A tyrosine on a helical stretch of the target offers a binder two things at once: a ring to lie against and a hydroxyl to hydrogen-bond with. It belongs to a DUF4352 domain-containing protein from Lentzea, and the binder here is a nanobody of 118 residues.

Target sequence: MGYSAEVTLNSVTTATKGGPPIDIKPESGTFVILEITYVGKKGKYPVNPMYWHLITPDGKDIDQIKGNAMLASPADDLEAGDVEAGKTLKGRVALDAKLDPGTKIVVTDVLDKPIGEWVL

Starting nanobody: EVQLQASGGGLVQPGGSLRLSCAASGILSNFVEMSWYRQAPGKQREVVATILSDGRPAYQDSVEGRFTISRDMAKNTVYLQMNSLKPEDTAVYFCNAFIKRGRYSLYWGQGTQVTVSS

The predicted pose of the binder on its target:
């Protein structure tokens, strides 16, 4: 594809409500908050919060369409767009899920192919 | 609110062609990406092709070279040209749009059936 980037999951935290103005409550009881960094290496690398997935220990795939994740409005939320070569993009993604031992975080490309995995 | 309607499916012989359309009832100027998905009986829904806001396409390996995603922003429509169709392409095809209007929203269209058989 003529583009590449390095992707880092900097931290994973939890919250019991979303940010202002709505302070939406998660349907699962928990928002899992991912702190993410992309470093562009080549071309324009597509970035989208929908590429981030939480895989439960029993195999359920949770993305931003589940629950109230799209309404969570974390500080510095990750914006869809591109990261260009030589640039750094940081942001947060909220997922409406419980954070249990053995949970995986997976990031995909535009075609749902996994490109990174973190076991929590 | 955006409503998406997929159409253009049908029955076709192997090697044939179909063009699917995904017409939007609203303005798509703020779309981030639009995608075609398909779901065959007994299988999970899978992405087939995606078009980004700047027109860059991406294709699943199994369809690259045979399918072409395109858009007509004046008609608020995204197309999937499907050539050299195989029985393995038989599925219900869906489109979606990921749009930012203040906040992100994801819209799904109703599906259209594609059947490839002799």
């Amino acid at each position: 594809m003529g583009y590449s980037a390095e992707v880092t999951l900097n931290s994973v935290t939890t919250a019991t409500k979303g940010g202002p103005p709505i302070d939406i409550k998660p349907e699962s009881g928990t928002f899992v908050i991912l702190e993410i960094t992309y470093v562009g290496k080549k071309g324009k690398y597509p970035v989208n919060p929908m590429y981030w997935h939480l895989i439960t220990p029993d195999g359920k795939d949770i993305d931003q369409i589940k629950g109230n994740a799209m309404l969570a409005s974390p500080a510095d939320d990750l914006e869809a767009g591109d990261v260009e070569a030589g640039k750094t993009l940081k942001g947060r993604v909220a997922l409406d899920a419980k954070l249990d031992p053995g949970t995986k975080i997976v990031v995909t490309d535009v075609l749902d192919k996994p490109i990174g995995e973190w076991v929590l | 609110e955006v409503q998406l309607q997929a159409s253009g499916g049908g029955l076709v012989q192997p090697g044939g062609s179909l063009r699917l359309s995904c017409a939007a009832s609203g303005i798509l100027s703020n779309f981030v990406e639009m995608s075609w998905y398909r779901q065959a009986p007994g299988k999970q829904r899978e992405v087939v092709a995606t078009i980004l806001s700047d027109g860059r396409p991406a294709y699943q390996d199994s369809v690259e070279g045979r399918f072409t995603i395109s858009r007509d922003m004046a008609k608020n429509t995204v197309y999937l040209q499907m050539n050299s169709l195989k029985p393995e392409d038989t599925a219900v095809y869906f489109c979606n749009a990921f749009i930012k209007r203040g906040r992100y929203s994801l819209y799904w269209g109703q599906g259209t059936q594609v059947t490839v058989s002799s």

All structures and outcomes below are computed predictions, with nothing measured. Numbering runs sequentially along each chain and follows no antibody scheme.

The tyrosine is the target's Tyr51, met by the binder's Glu33 in CDR1, the first of its three binding loops. CDR2 faces the target's Lys44, Pro46, Asp82, Val110 and Leu111, while CDR3 reaches Met50, Ile65, Leu71 and Ala80. Every swap is in the binder, and each mutant is compared with the parent sequence, meaning the best design so far.

## Mutant 1

Ser29Thr changes a CDR1 residue that has no steady contact with the target. With it installed, the binder is predicted to be about equivalent. Threonine makes no lasting contact either, so its extra methyl group probably has nothing to rest on. The parent stays.

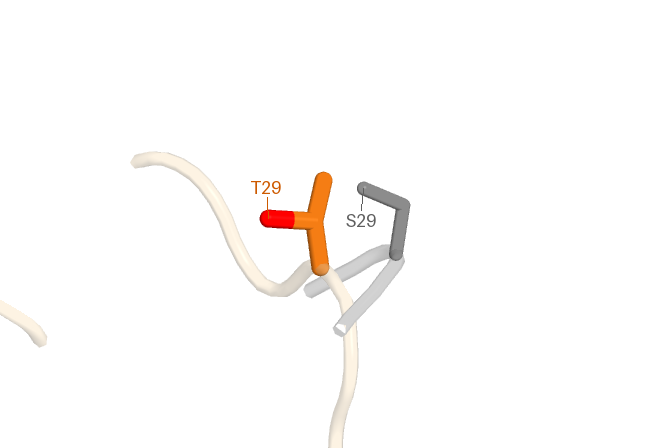
Ser29Thr, with the old side chain gray and the new one orange; target residues, blue in these close-ups, are too distant to appear here. Dashes in these pictures mark polar contacts in a single prediction; the description keeps to bonds found in a majority of the models.

## Mutant 2

Val32Ile + Gly102Val alters a CDR1 residue resting on the target's Ala80 and a CDR3 residue with no steady contact. Predicted affinity stays roughly put. Ile32 takes over the Ala80 contact and Val102 finds no partner, so the added bulk seems to buy nothing. Neither swap is kept.

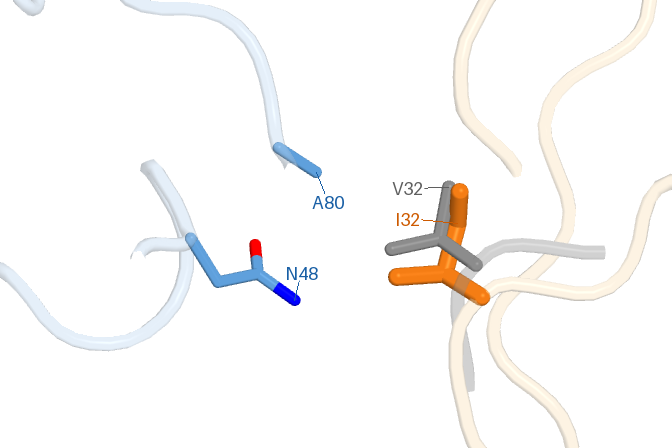
Val32Ile beside the target's Asn48 and Ala80.

## Mutant 3

Leu52Val + Arg103Gln replaces a CDR2 leucine lying against the target's Pro46 and a CDR3 arginine that touches Leu71 and hydrogen-bonds to Ser73. The pair is expected to weaken binding and is dropped. The shorter Val52 loses Pro46, while Gln103 keeps Leu71 but loses the hydrogen bond. Either loss could be responsible.

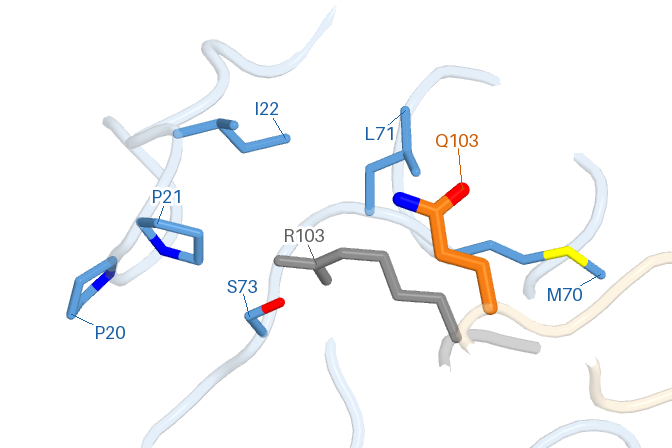
Arg103Gln near the target's Ile22, Met70, Leu71 and Ser73.

## Mutant 4

Tyr59Leu changes a CDR2 residue that only grazes the target's Leu111. The prediction is an improvement, and this mutant becomes the parent sequence. Leu59 is just as marginal a neighbour of Leu111, so the contacts do not explain the gain.

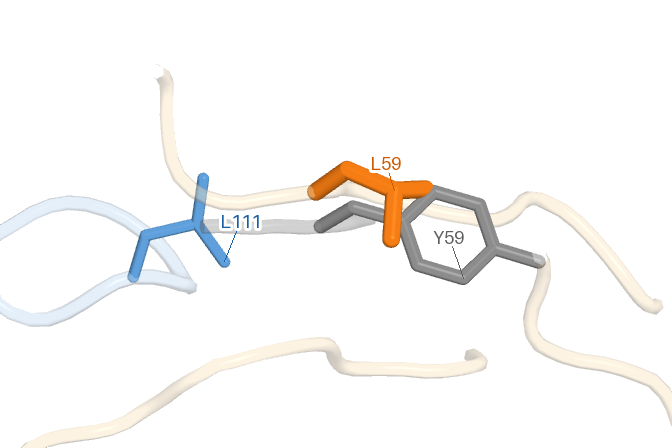
Tyr59Leu next to the target's Leu111.

## Mutant 5

Tyr104Trp enlarges a CDR3 ring that sits against the target's Ala80 and hydrogen-bonds to its backbone. Modelling suggests poorer binding, so the parent stays. Trp104 touches Met70 instead and gives up both links to Ala80. In this setting, one new nonpolar contact apparently cannot repay that loss.

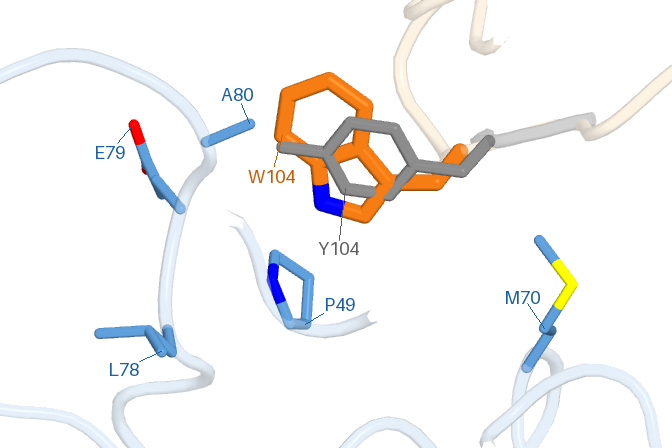
Tyr104Trp among the target's Pro49, Met70, Leu78, Glu79 and Ala80.

## Mutant 6

Arg103Leu removes the charge from a residue whose only steady partner in the current parent is the target's Leu71. The binder is predicted to be equivalent, and the swap is not kept. Leu103 also lies against Leu71, suggesting that arginine's hydrocarbon stem is what serves here.

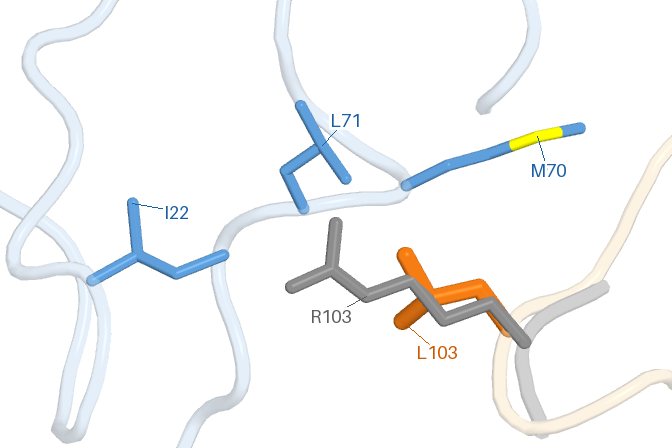
Arg103Leu near the target's Ile22, Met70 and Leu71.

## Mutant 7

Asn30Gly + Phe98Leu + Gly102Val + Tyr104Trp combines one CDR1 swap with three in CDR3. Asn30 and Gly102 have no steady contacts, Phe98 touches the target's Asn48 and Met50, and Tyr104 holds Ala80. Predicted affinity increases, and all four swaps enter the parent sequence.

Trp104 now nestles among the target's Asn48, Pro49, Met50, Ile65, Met70 and Ala80, a largely nonpolar patch well suited to a broad indole ring. Leu98 keeps only Met50, while Gly30 and Val102 find no partners. Nearby, the binder's Phe31 replaces Val32 on Ala80, Leu52 gains Val110, Arg103 meets Met70, and Leu106 loosens from Ile65.

The same tryptophan fared worse alone, so context matters. Perhaps the smaller Leu98 makes room for it, though no single swap can take the credit.

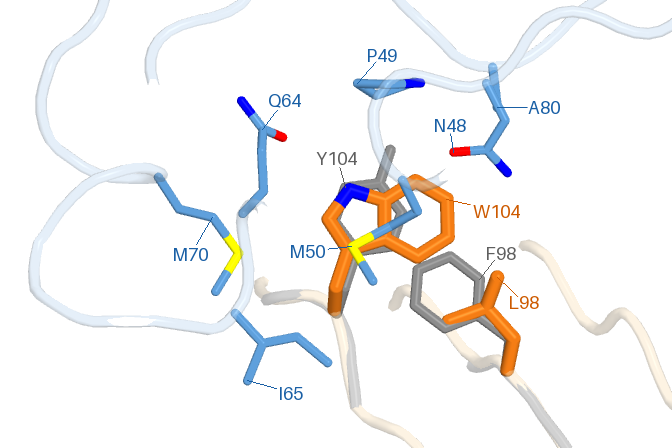
Tyr104Trp and Phe98Leu by the target's Asn48, Pro49, Met50, Ile65, Met70 and Ala80, with the old binder laid onto the new pose.

## Mutant 8

Leu98Phe + Trp104Tyr restores two starting residues, replacing the leucine on the target's Met50 and the tryptophan in the patch beside it. The reversal is expected to weaken binding and is discarded. Phe98 regains Asn48, and Tyr104 hydrogen-bonds to the backbone of Leu78 and Ala80, but of the tryptophan's partners it retains only Pro49 and Ala80. Broad nonpolar burial seems worth more here than those bonds. Gly30 and Val102 are still present, so they do not sustain the earlier gain by themselves.

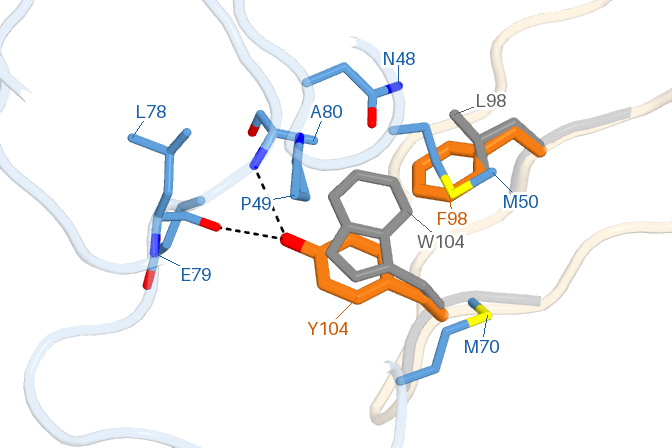
Trp104Tyr and Leu98Phe near the target's Asn48, Pro49, Met50, Leu78 and Ala80, with the old binder laid onto the new pose.

## Mutant 9

Phe31Leu + Thr50Trp changes the CDR1 ring on the target's Ala80 and a CDR2 threonine that hydrogen-bonds to the backbone of Val110. The prediction is a large setback, and the parent stays. No reliable placement of the binder emerges, so new contacts cannot be read. Tryptophan may be too bulky for a spot so near the target's backbone, but the two swaps are not separated here.

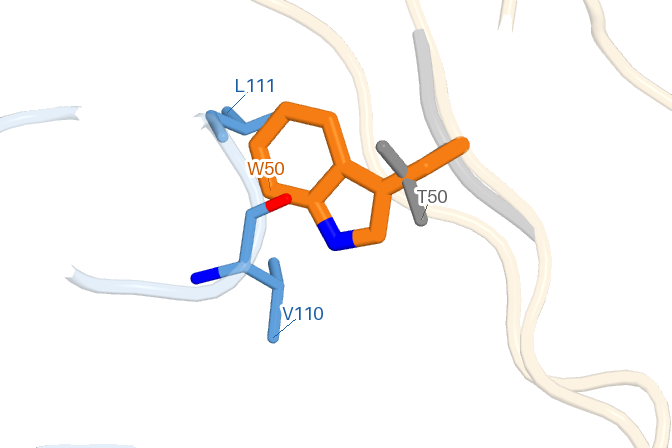
Thr50Trp by the target's Val110 and Leu111, with the mutant laid onto the parent's pose.

## Mutant 10

Leu59His + Arg103Leu changes a residue that brushes the target's Met1 and Leu111, and the arginine now resting on Met70. Modelling suggests better binding, and both swaps join the parent sequence. His59 skims Leu111, and Leu103 stays on Met70. An uncharged leucine may suit that methionine better than arginine does, whereas the swap was neutral against Leu71. However, the contacts hardly change, and His59 may contribute too.

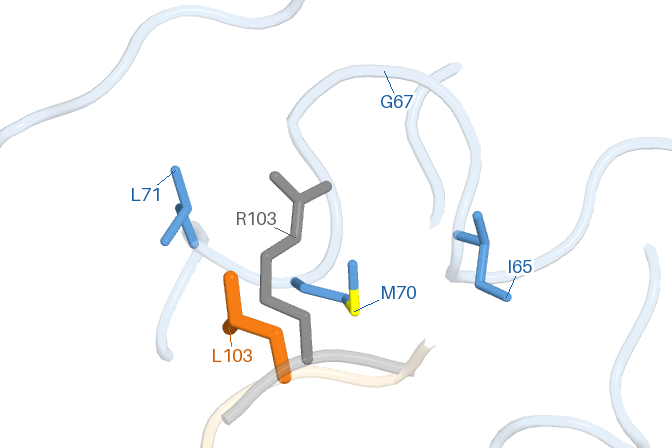
Arg103Leu near the target's Ile65, Gly67, Met70 and Leu71.

## Mutant 11

His59Tyr returns the starting residue to a position that scarcely reaches the target's Leu111. The predicted binder is equivalent, so His59 stays. Tyr59 makes the same faint contact, and the binder's Thr50 loses its packing against Val110. Position 59 shows no consistent preference that its contacts can explain.

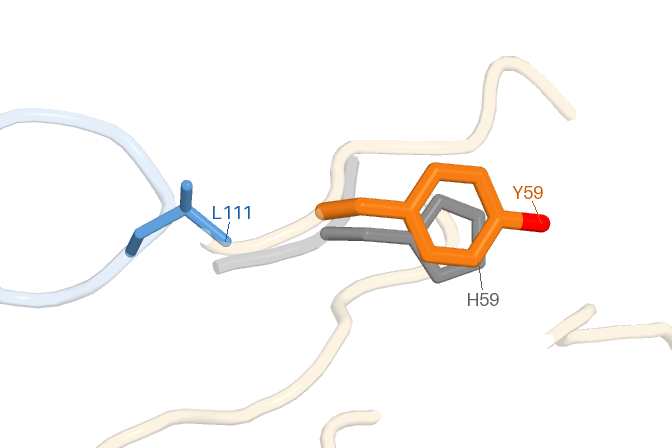
His59Tyr next to the target's Leu111.

## Mutant 12

Phe31Trp enlarges the CDR1 ring lying on the target's Ala80. Predicted affinity decreases, and the swap is dropped. Trp31 holds no steady contact, the binder's Leu52 loses Val110, and its Arg56 sits near the like charge of the target's Lys44. The larger ring probably cannot settle where phenylalanine does.

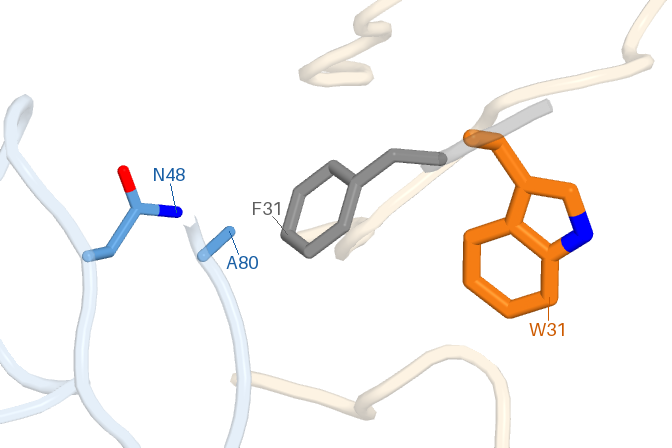
Phe31Trp beside the target's Asn48 and Ala80.

## Mutant 13

Leu52Ile + Ala58Gly alters two CDR2 residues, the first against the target's Pro46 and Val110, the second against Met1 and Leu111. The pair is expected to weaken binding greatly, and the parent stays. Ile52 keeps both partners, but Gly58 barely reaches its own, and the binder's Phe31 leaves Ala80. Losing alanine's methyl and loosening the backbone is a plausible cause, although isoleucine's different branching could also matter.

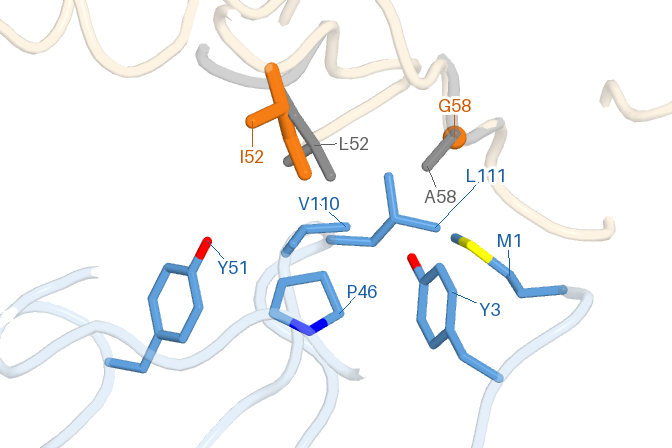
Leu52Ile and Ala58Gly near the target's Met1, Pro46, Val110 and Leu111.

## Mutant 14

Glu33Trp + Trp104Ile replaces the CDR1 glutamate that hydrogen-bonds to the target's Tyr51 and the CDR3 tryptophan spanning the patch around Met50 and Met70. The prediction is a large setback, and neither swap is kept. The complex has no dependable predicted arrangement. Tryptophan lacks glutamate's hydrogen-bond acceptors, and isoleucine covers much less surface than an indole, so either change could be to blame.

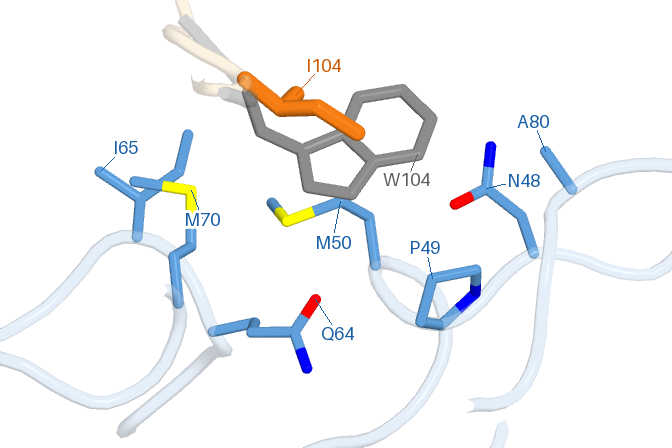
Trp104Ile among the target's Asn48, Pro49, Met50, Ile65, Met70 and Ala80, with the mutant laid onto the parent's pose.

## Mutant 15

Phe31Leu, this time alone, removes the ring that rests on the target's Ala80. Modelling suggests poorer binding, so Phe31 stays. Leu31 finds no steady partner, while the binder's Leu52 loses Val110 and its Trp104 loses Ile65. With both a smaller and a larger residue faring worse, phenylalanine's size and shape seem to matter. The drop is milder than in mutant 9, hinting that Thr50Trp did additional harm there, though the parents differ.

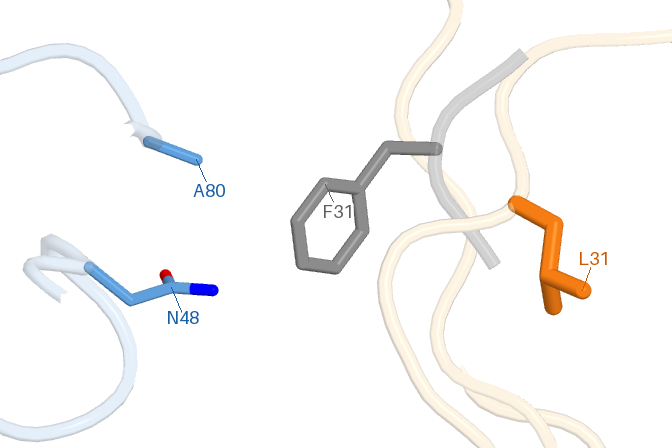
Phe31Leu beside the target's Asn48 and Ala80.

## Mutant 16

Leu52Met + Arg56Lys + Leu103Val + Leu106Ile makes two conservative swaps each in CDR2 and CDR3. Leu52 touches the target's Pro46 and Val110, while Arg56 hydrogen-bonds to the Lys44 backbone and forms a salt bridge with Asp82. Leu103 rests on Met70, and Leu106 grazes Ile65. The binder is predicted to be far inferior, and the parent stays.

Met52 keeps its partners and adds Tyr3, Val103 holds Met70, and Ile106 settles on Ile65. Lys56, however, loses both polar links, making it the leading suspect among the four. Arginine's wide guanidinium group can engage two partners in a way that lysine's single amine may not.

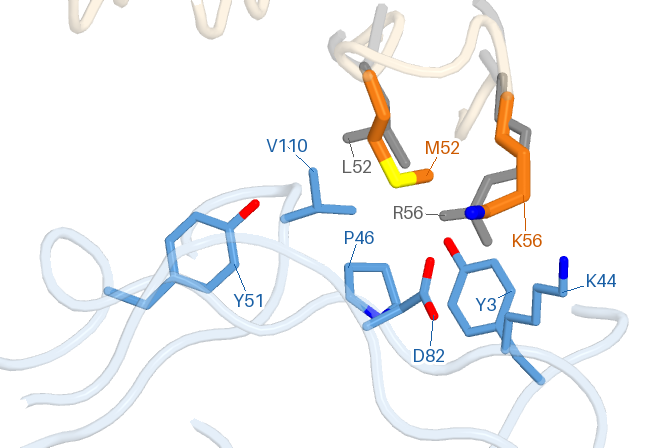
Leu52Met and Arg56Lys near the target's Tyr3, Lys44, Pro46, Asp82 and Val110.

## Mutant 17

Leu98Arg puts a charge on the CDR3 residue touching the target's Met50. Predicted affinity stays about the same, so Leu98 remains. Arg98 keeps Met50 and forms a salt bridge with the target's Asp112, which also gains a hydrogen bond from the binder's Tyr37. The cost of stripping water from these polar groups may cancel the benefit of pairing them.

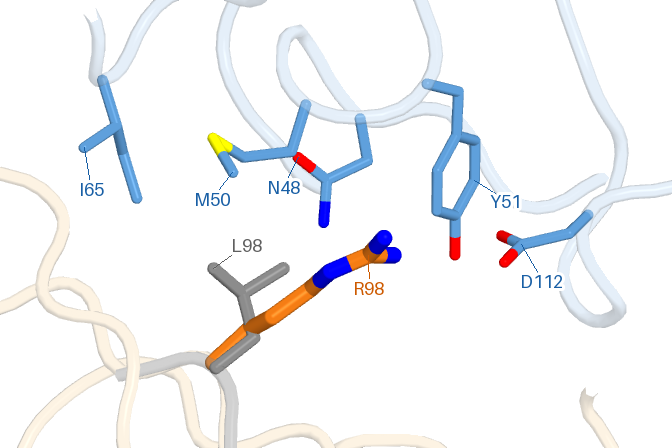
Leu98Arg near the target's Asn48, Met50, Tyr51, Ile65 and Asp112.

## Mutant 18

Phe31Ile + Arg56Ile + Ala58Asp + Leu98Arg changes the residues meeting, respectively, the target's Ala80, Lys44 and Asp82, Met1 and Leu111, and Met50. The combination is expected to weaken binding greatly and is discarded. No trustworthy bound structure emerges. Leu98Arg is neutral alone, so suspicion falls on the others, which remove a ring, forfeit a salt bridge and put a charge beside nonpolar residues.

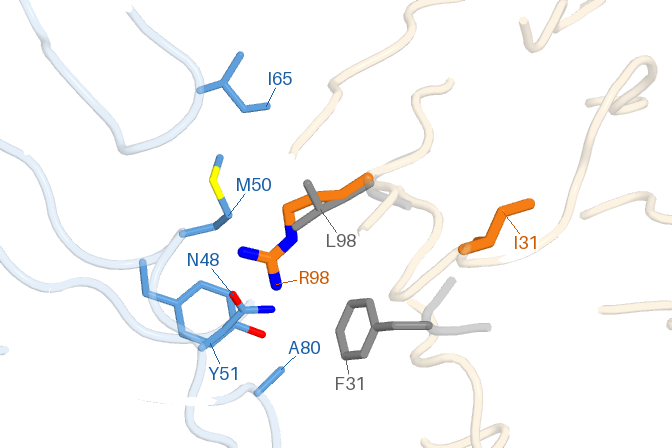
Leu98Arg and Phe31Ile near the target's Asn48, Met50, Tyr51, Ile65 and Ala80, with the mutant laid onto the parent's pose.

## What the target wants

The best design is mutant 10, which differs from the start by Asn30Gly + Tyr59His + Phe98Leu + Gly102Val + Arg103Leu + Tyr104Trp. It is predicted to bind far better than the starting nanobody, with a confidently modelled interface.

Final nanobody: EVQLQASGGGLVQPGGSLRLSCAASGILSGFVEMSWYRQAPGKQREVVATILSDGRPAHQDSVEGRFTISRDMAKNTVYLQMNSLKPEDTAVYFCNALIKRVLWSLYWGQGTQVTVSS

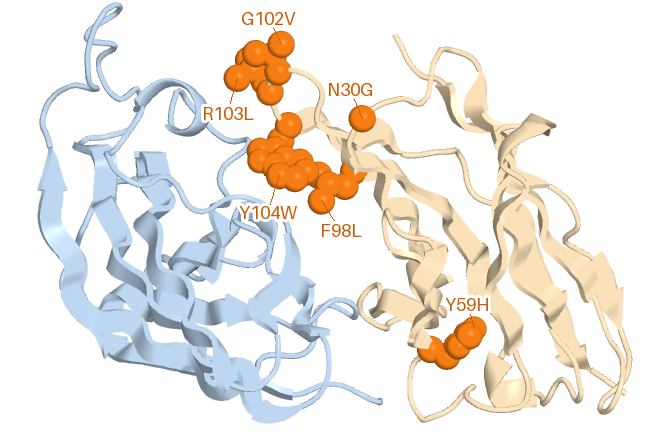
The final complex, with the target pale blue, the binder pale orange and side chains that differ from the start shown as orange spheres.

The predictions favor a broad aromatic group on the target's patch around Pro49, Met50, Ile65 and Met70. The binder's Trp104 supplies it, but only with accompanying swaps, plausibly including a non-aromatic residue at 98, where leucine and arginine fare alike. Leu103 gives Met70 a nonpolar partner, and phenylalanine at 31 suits Ala80 better than leucine or tryptophan.

They also favor keeping the binder's polar anchors: Glu33 on the target's Tyr51, Thr50 on the Val110 backbone, and Arg56 between the Lys44 backbone and Asp82. Between them, Leu52 covers Pro46 and Val110, and the small Ala58 fits against Met1 and Leu111. These five positions were changed only in combinations, so their individual importance is inferred.

The changes to avoid, on these predictions, are resizing Phe31, restoring Phe98 and Tyr104 together, putting bulky rings at 33 or 50, and trading away Arg56 or Ala58, even for similar residues. Extra bulk away from the target, or an extra salt bridge at 98, brings no predicted gain by itself.